# Nanobody edits against a Mycoplasma DUF1934 domain-containing protein

The target, a DUF1934 domain-containing protein from Mycoplasma: MSKKITFVSNINHNGDTQEISFEAAVEITTYEGFTVYEFKEPNMNVMNRIEIAPEYANIFAGPSTINLELNKTIAIQYETPQGILLLDSYLEEMDCTDENNVKFQYTLSQQDQIVGRYNITLKIEG

The starting nanobody, numbered sequentially along its chain: EVQLVESGGGLVQAGGSLRLSCAASGSTFSNNLLRWYRQAPGKQRELVASINGGGSTNYVDSVKGRFTISRDNAENTLYLQMNSLKPEDTAVYYCWDQAHPYVPLEYWGQGTQVTVSS

The two are predicted to dock like this:
Amino acid sequence: MSKKITFVSNINHNGDTQEISFEAAVEITTYEGFTVYEFKEPNMNVMNRIEIAPEYANIFAGPSTINLELNKTIAIQYETPQGILLLDSYLEEMDCTDENNVKFQYTLSQQDQIVGRYNITLKIEG
Amino acid sequence: EVQLVESGGGLVQAGGSLRLSCAASGSTFSNNLLRWYRQAPGKQRELVASINGGGSTNYVDSVKGRFTISRDNAENTLYLQMNSLKPEDTAVYYCWDQAHPYVPLEYWGQGTQVTVSS
Repeated sequence: MSKKITFVSNINHNGDTQEISFEAAVEITTYEGFTVYEFKEPNMNVMNRIEIAPEYANIFAGPSTINLELNKTIAIQYETPQGILLLDSYLEEMDCTDENNVKFQYTLSQQDQIVGRYNITLKIEG
Repeated sequence: EVQLVESGGGLVQAGGSLRLSCAASGSTFSNNLLRWYRQAPGKQRELVASINGGGSTNYVDSVKGRFTISRDNAENTLYLQMNSLKPEDTAVYYCWDQAHPYVPLEYWGQGTQVTVSS
């Protein structure tokens, strides 16, 4: 009855690579043309909401939003305990043809320099 | 808020052992990459050891065979077992956690002093 998400983030920060992954119970809904994935991130115990469309993604994880649009630079302000990060987002790839197996890749930049590249996979079972 | 707190530092004679602990609050370590760094007076902070979510470890050459990094996800704690300590191991040791899956955030502990006397 309940669905499960397997979340993977493959991260590159200036050549340093990392993988963050977890499984969680997920609620999947539709909102204004987006497929919406809501789940509790188990490491920080914070609700995540990821909105997915063919050319867009919005990530809500805490007080701030990461807005992504395919092949477009978007300025974002991300609140952290240490202050506000001023970042430019850029969605490089989106594969959401199967809502049970979503993959997207984006960069975050500061002052025209990439500070991170993220490959996100959302796999749904149940 | 994610907070990392180191403990277990102190003064020890050369050849001795110490075990450092790093406890996390506000998050769990789970599959995160975790590291120990150290900074000796007048030097840059350097990587000492790392452990990934699968348990694979890496060490700087100067501590191989003497230091062991480990994690206990049930206790939400990272450890560094330091054996055969040398005066050149004297430093402030810092816990590090790459906890955020979406933005370039990393978390540091406050540090714990390790002093190795001859």

All structures and effects on binding described here were computed, and none was tested experimentally.

## L33N

Predicted binding improved with L33N in CDR1. The leucine had packed against target Q18, whereas asparagine hydrogen-bonded to the backbone of target E19. A short amide probably suited this polar stretch of strand better than a hydrocarbon did. Binder N32, W96 and Q98 also picked up contacts, and this mutant became the template.

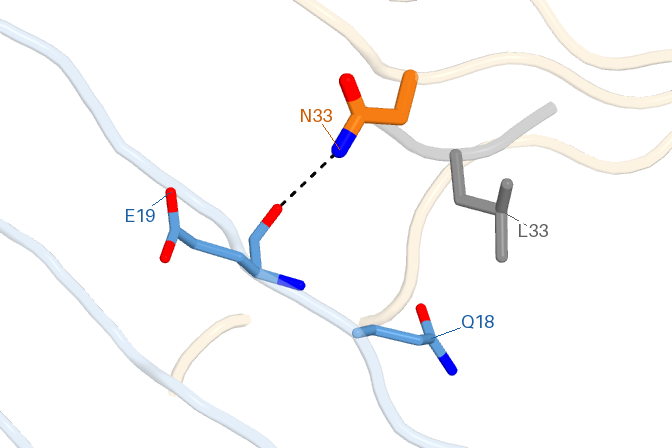
L33N beside target Q18 and E19, with the old side chain in gray, the new one in orange and target residues in blue. Dashes in these pictures mark polar contacts in a single prediction; the discussion ignores those that don't recur across predictions.

## P104L

The CDR3 edit P104L was computed to be strongly unfavorable. Proline had rested against target L87 and V115, but with leucine the nanobody could not be placed reliably. Since both residues are hydrophobic, proline's compact shape or its restraint on the loop may have been what mattered.

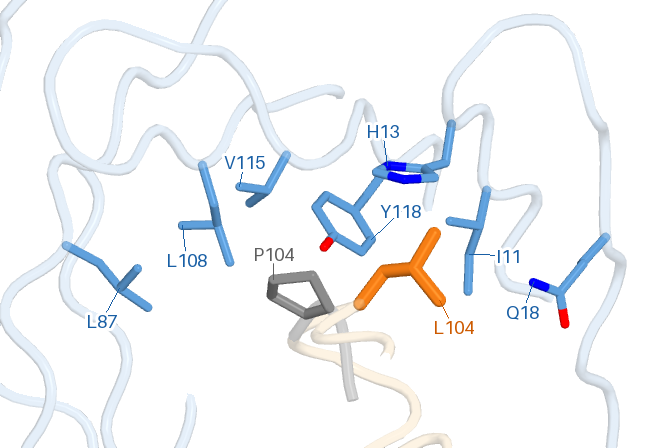
P104L with target I11, H13, Q18, L87, L108, V115 and Y118.

## Y102R

Y102R, also in CDR3, came out far behind in the prediction. Tyrosine had sat among target F7, I50, I59, A61 and I66, hydrogen-bonding to target N48 and, through its backbone, to target Y106. The mutant gave no trustworthy complex, plausibly because a charge is costly to bury in so greasy a pocket.

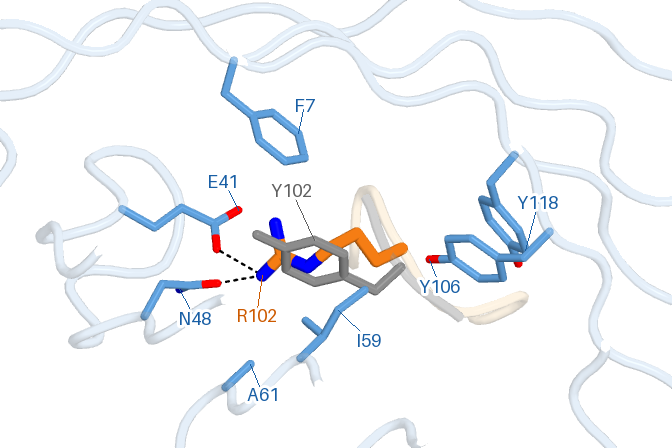
Y102R with target F7, E41, N48, I59, A61, Y106 and Y118.

## H100S

With H100S in CDR3, predicted binding improved. Histidine's hydrogen bond to target Y78 disappeared, and serine only grazed target I11 and I20. Some contacts were lost elsewhere, but in CDR1, S30 and N33 gained hydrogen bonds to target E41 and Q18, respectively, and N31 packed against target F22. The smaller residue may have let the loops settle differently. The edit was carried forward.

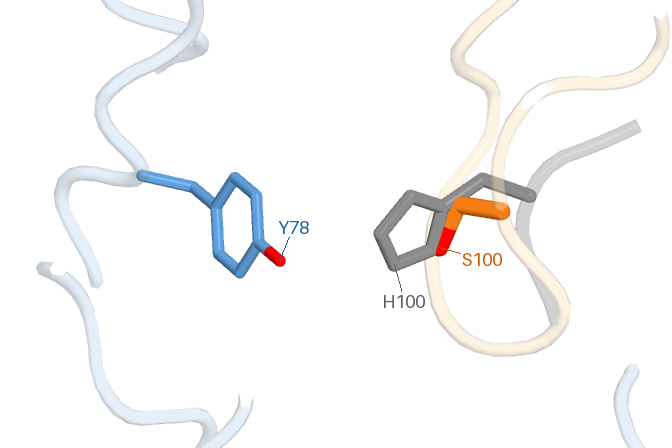
H100S with target Y78.

## Y107S

Y107S, at the end of CDR3, sharply reduced predicted binding. The ring had leaned on target Q82, while serine found no lasting partner. CDR1 also rearranged, giving up its hydrogen bonds to target E41 and the E19 backbone, so the tyrosine may have helped position more than its own loop.

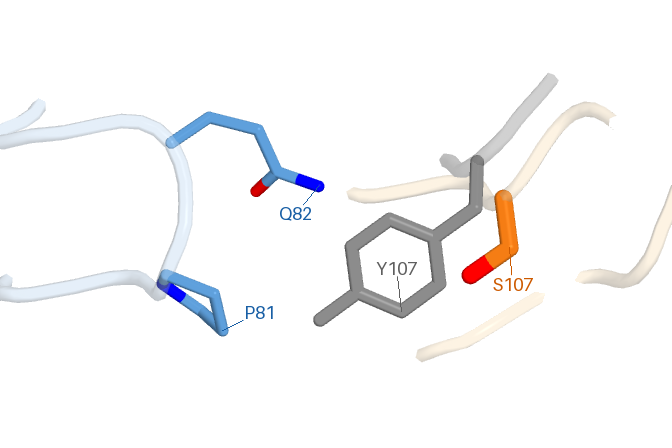
Y107S with target P81 and Q82.

## E106Q

The neighboring edit E106Q was computed to be favorable. Glutamate had only brushed target Q82, whereas glutamine hydrogen-bonded to target H13. The amide kept the same reach while shedding a negative charge, which may have helped against this acidic target. Although binder R35 lost a hydrogen bond to target Q18, the template now became L33N/H100S/E106Q.

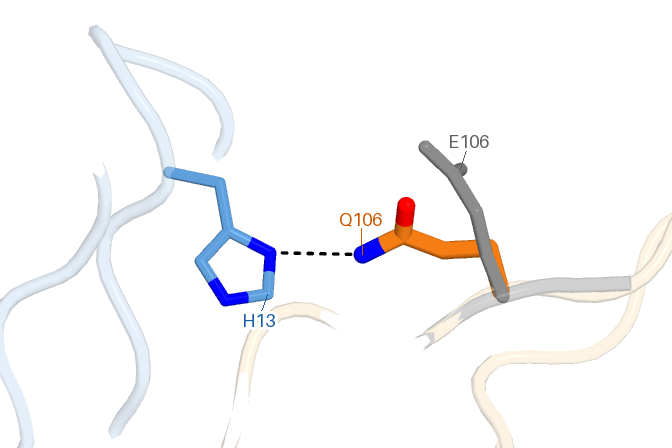
E106Q with target H13.

## V103F

Predicted binding fell steeply with V103F in CDR3. Valine had fitted against target I66, Y78 and L108, and phenylalanine retained only Y78. Binder L105 gained contact with that tyrosine, but binder Y102 lost target I66. The ring was probably too bulky for the space and disturbed its neighbor.

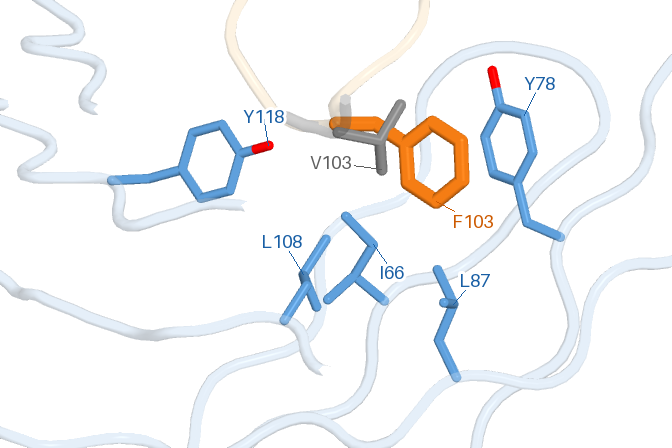
V103F with target I66, Y78, L87, L108 and Y118.

## S30L

S30L in CDR1 left predicted binding essentially unchanged. In the current template, serine hydrogen-bonded to target N43 and the backbone of P42. Leucine made no persistent contact, while binder N32 gained packing against target I20. The serine's bonds to this loop were apparently dispensable or compensated, and the template kept S30.

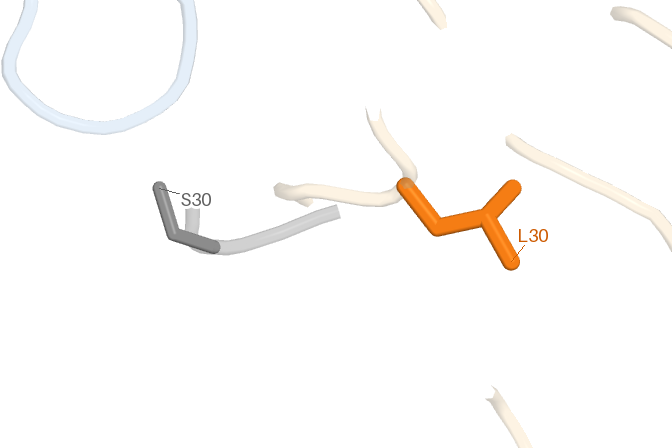
S30L, with the old binder laid onto the new pose and no target residue near enough to draw.

## V103D

V103D was strongly unfavorable in the calculation. Aspartate hydrogen-bonded to target S64 and Y78 but gave up valine's packing against I66 and L108. Binder Y102 again lost target I66, and binder Q106 let go of target H13. The new bonds seemingly could not pay for a charge at a nonpolar site. Together with V103F, this suggested that the position needed to be both small and hydrophobic.

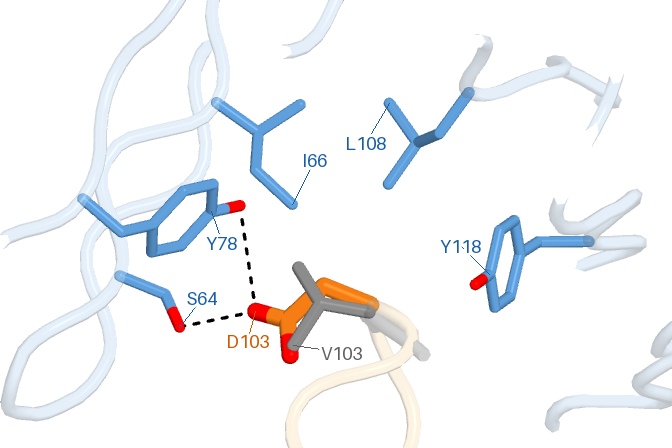
V103D with target S64, I66, Y78, L108 and Y118.

## Q106S

Q106S finished well behind the template in the prediction. Glutamine's hydrogen bond to target H13 was lost, and serine formed nothing stable in its place, presumably being too short. Removing the original glutamate's charge was therefore unlikely to be the whole benefit of E106Q, and reach seemed to count too.

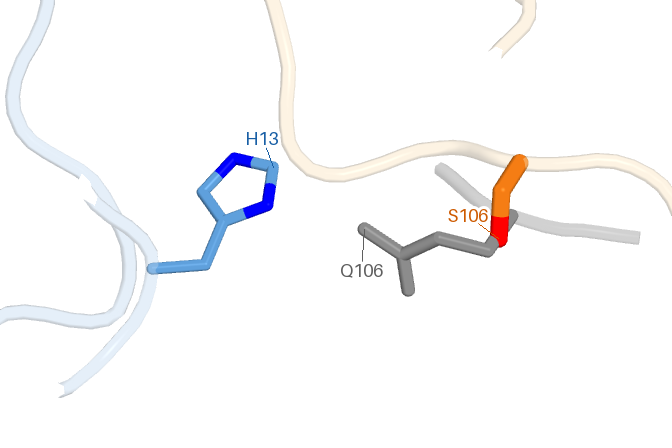
Q106S with target H13.

## N33K

For N33K, predicted binding was greatly reduced. Asparagine had hydrogen-bonded to target Q18 and the E19 backbone, whereas lysine merely lay against Q18, as the original leucine had. Even with acidic target residues nearby, a long cation appeared to be a poor substitute for a short amide that could pair with the strand.

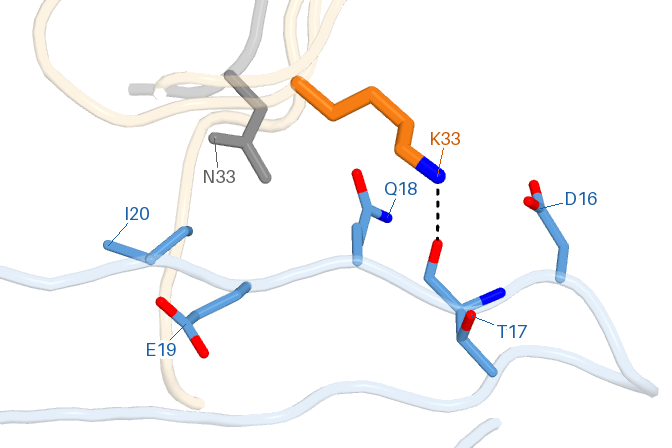
N33K with target D16, T17, Q18, E19 and I20.

## Y107H

Y107H was computed to be markedly unfavorable. Tyrosine touched target P81 and Q82 only lightly in this template, and histidine held no consistent contact. As with serine, a smaller residue could not stand in for tyrosine, but such slight contacts did not explain the size of the loss.

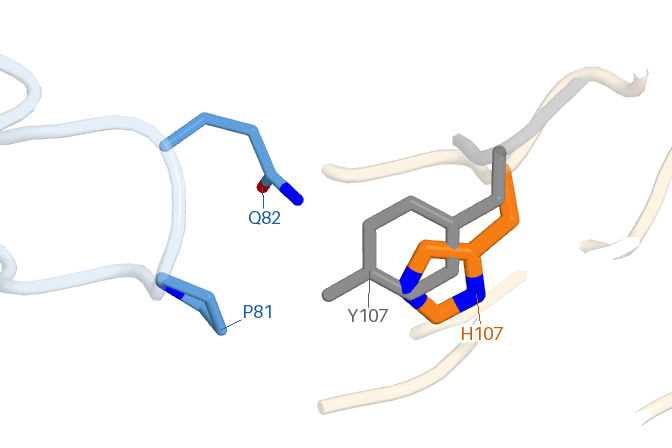
Y107H with target P81 and Q82.

## R35F

Predicted binding dropped heavily with R35F, at the end of CDR1. Arginine had formed a salt bridge with target D16, which phenylalanine cannot do. No dependable binding mode emerged for the mutant, suggesting that the charge pair helped anchor the nanobody.

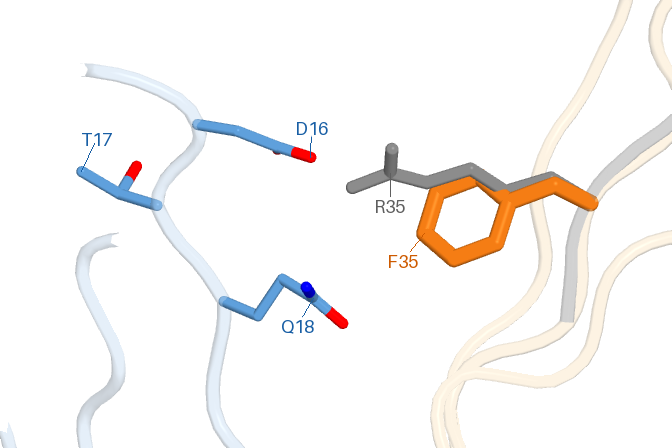
R35F laid onto the earlier design's pose, with target D16, T17 and Q18.

## Y102W

Y102W came out ahead in the prediction. Tryptophan gave up the hydrogen bond to target N48 but kept the backbone bond to target Y106 and the packing against F7, I50, I59, A61 and I66. It also packed against target F104, Y106 and I120. Filling the hydrophobic pocket more completely was apparently worth more than tyrosine's hydroxyl, and W102 joined the template.

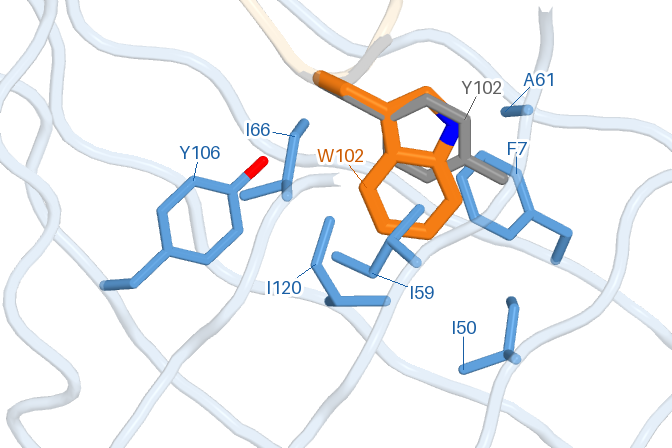
Y102W with target F7, I50, I59, A61, I66, Y106 and I120.

## R35Y

R35Y fell far behind in predicted binding. The salt bridge to target D16 was again removed, and the model again failed to settle on a convincing complex. A hydroxyl on the ring did not rescue the position, consistent with a need for arginine's charge, although poor tolerance of aromatic bulk could also explain both mutants.

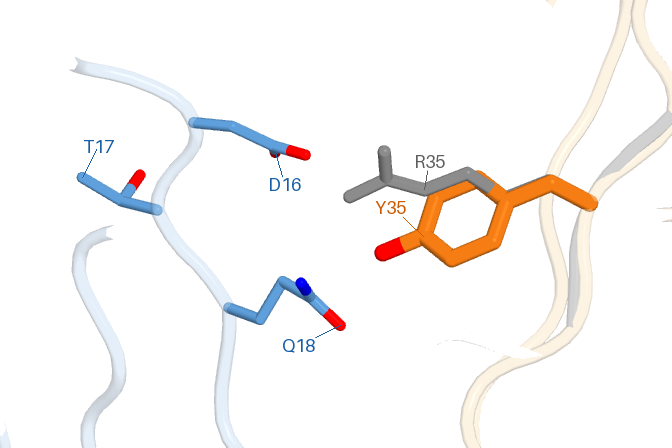
R35Y laid onto the earlier design's pose, with target D16, T17 and Q18.

## T28N

The CDR1 edit T28N made no appreciable difference to predicted binding. Threonine had scarcely reached target N43, while asparagine hydrogen-bonded to its backbone and packed against target M44. As with S30L, contacts on this target loop seemed to carry little weight, and the edit was not kept.

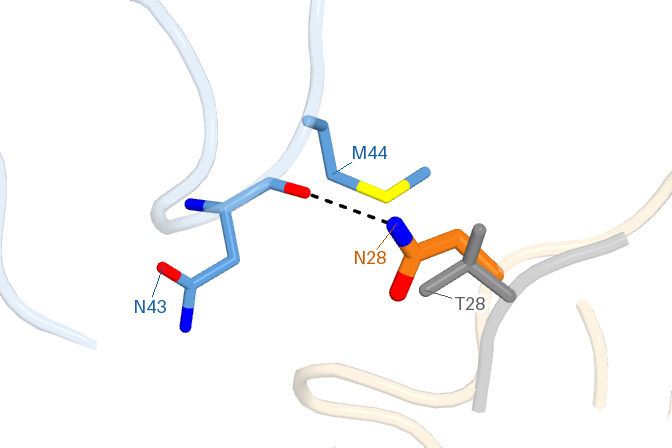
T28N with target N43 and M44.

## W102L

With W102L, predicted binding was much reduced. Leucine preserved the backbone bond to target Y106 and still reached F7, I50, I59 and I120, but lost packing against A61, I66, F104 and Y106. Binder N31 also lost its hydrogen bond to target E41. Hydrophobicity alone appeared insufficient, as leucine probably left the pocket underfilled.

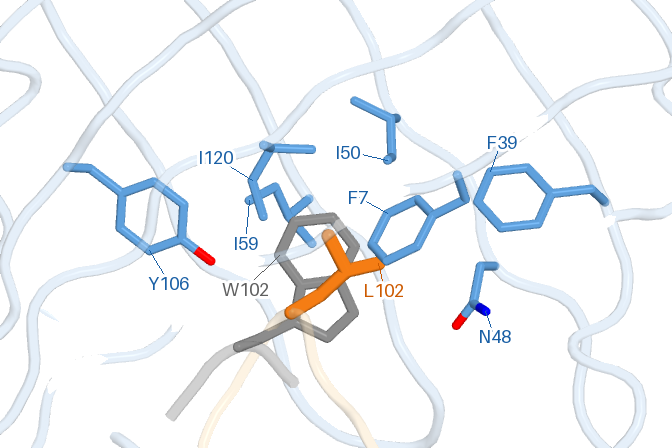
W102L with target F7, F39, N48, I50, I59, Y106 and I120.

## L33N/H100S/Y102W/E106Q

The best design combined these four edits. It came out far ahead of the starting nanobody in predicted binding, and its interface was modeled with confidence.

Its sequence: EVQLVESGGGLVQAGGSLRLSCAASGSTFSNNNLRWYRQAPGKQRELVASINGGGSTNYVDSVKGRFTISRDNAENTLYLQMNSLKPEDTAVYYCWDQASPWVPLQYWGQGTQVTVSS

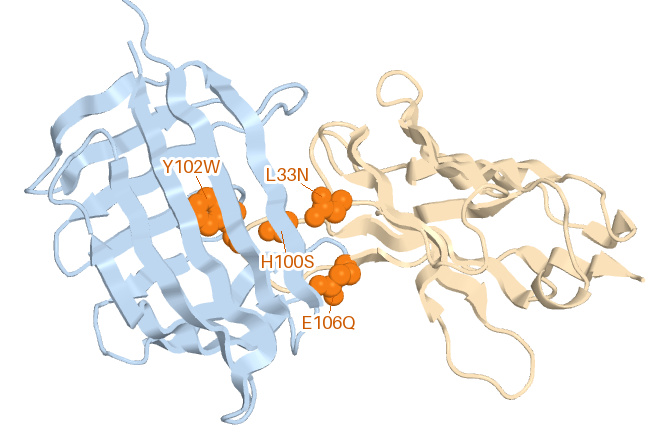
The whole final complex, with the target in pale blue, the binder in pale orange and the side chains that differ from the start as orange spheres.

## What the predictions favored for this target

The predictions favored a hydrophobic CDR3 tip fitted closely to the target's strands. Binder position 102 did best with a large aromatic in the pocket around target F7, I50, I59 and I66, with tryptophan ahead of tyrosine. Beside it, the preference was for a small nonpolar valine at 103, against target I66, Y78 and L108, and for proline at 104. Serine was preferred to histidine at 100.

Around that core, the favored polar contacts were specific: a short amide at binder 33 for target Q18 and the E19 backbone, arginine at 35 for target D16, and a neutral glutamine at 106 long enough to reach target H13. Tyrosine at 107 was worth keeping despite its light contact, whereas positions 28 and 30 tolerated the edits tried.

The changes to avoid, by these predictions, were charge at 102 or 103, an underfilled pocket at 102, extra bulk at 103 or 104, lysine at 33, aromatics at 35 and smaller side chains at 106 or 107. New hydrogen bonds were no guarantee of better predicted binding, especially when they came at the expense of hydrophobic packing.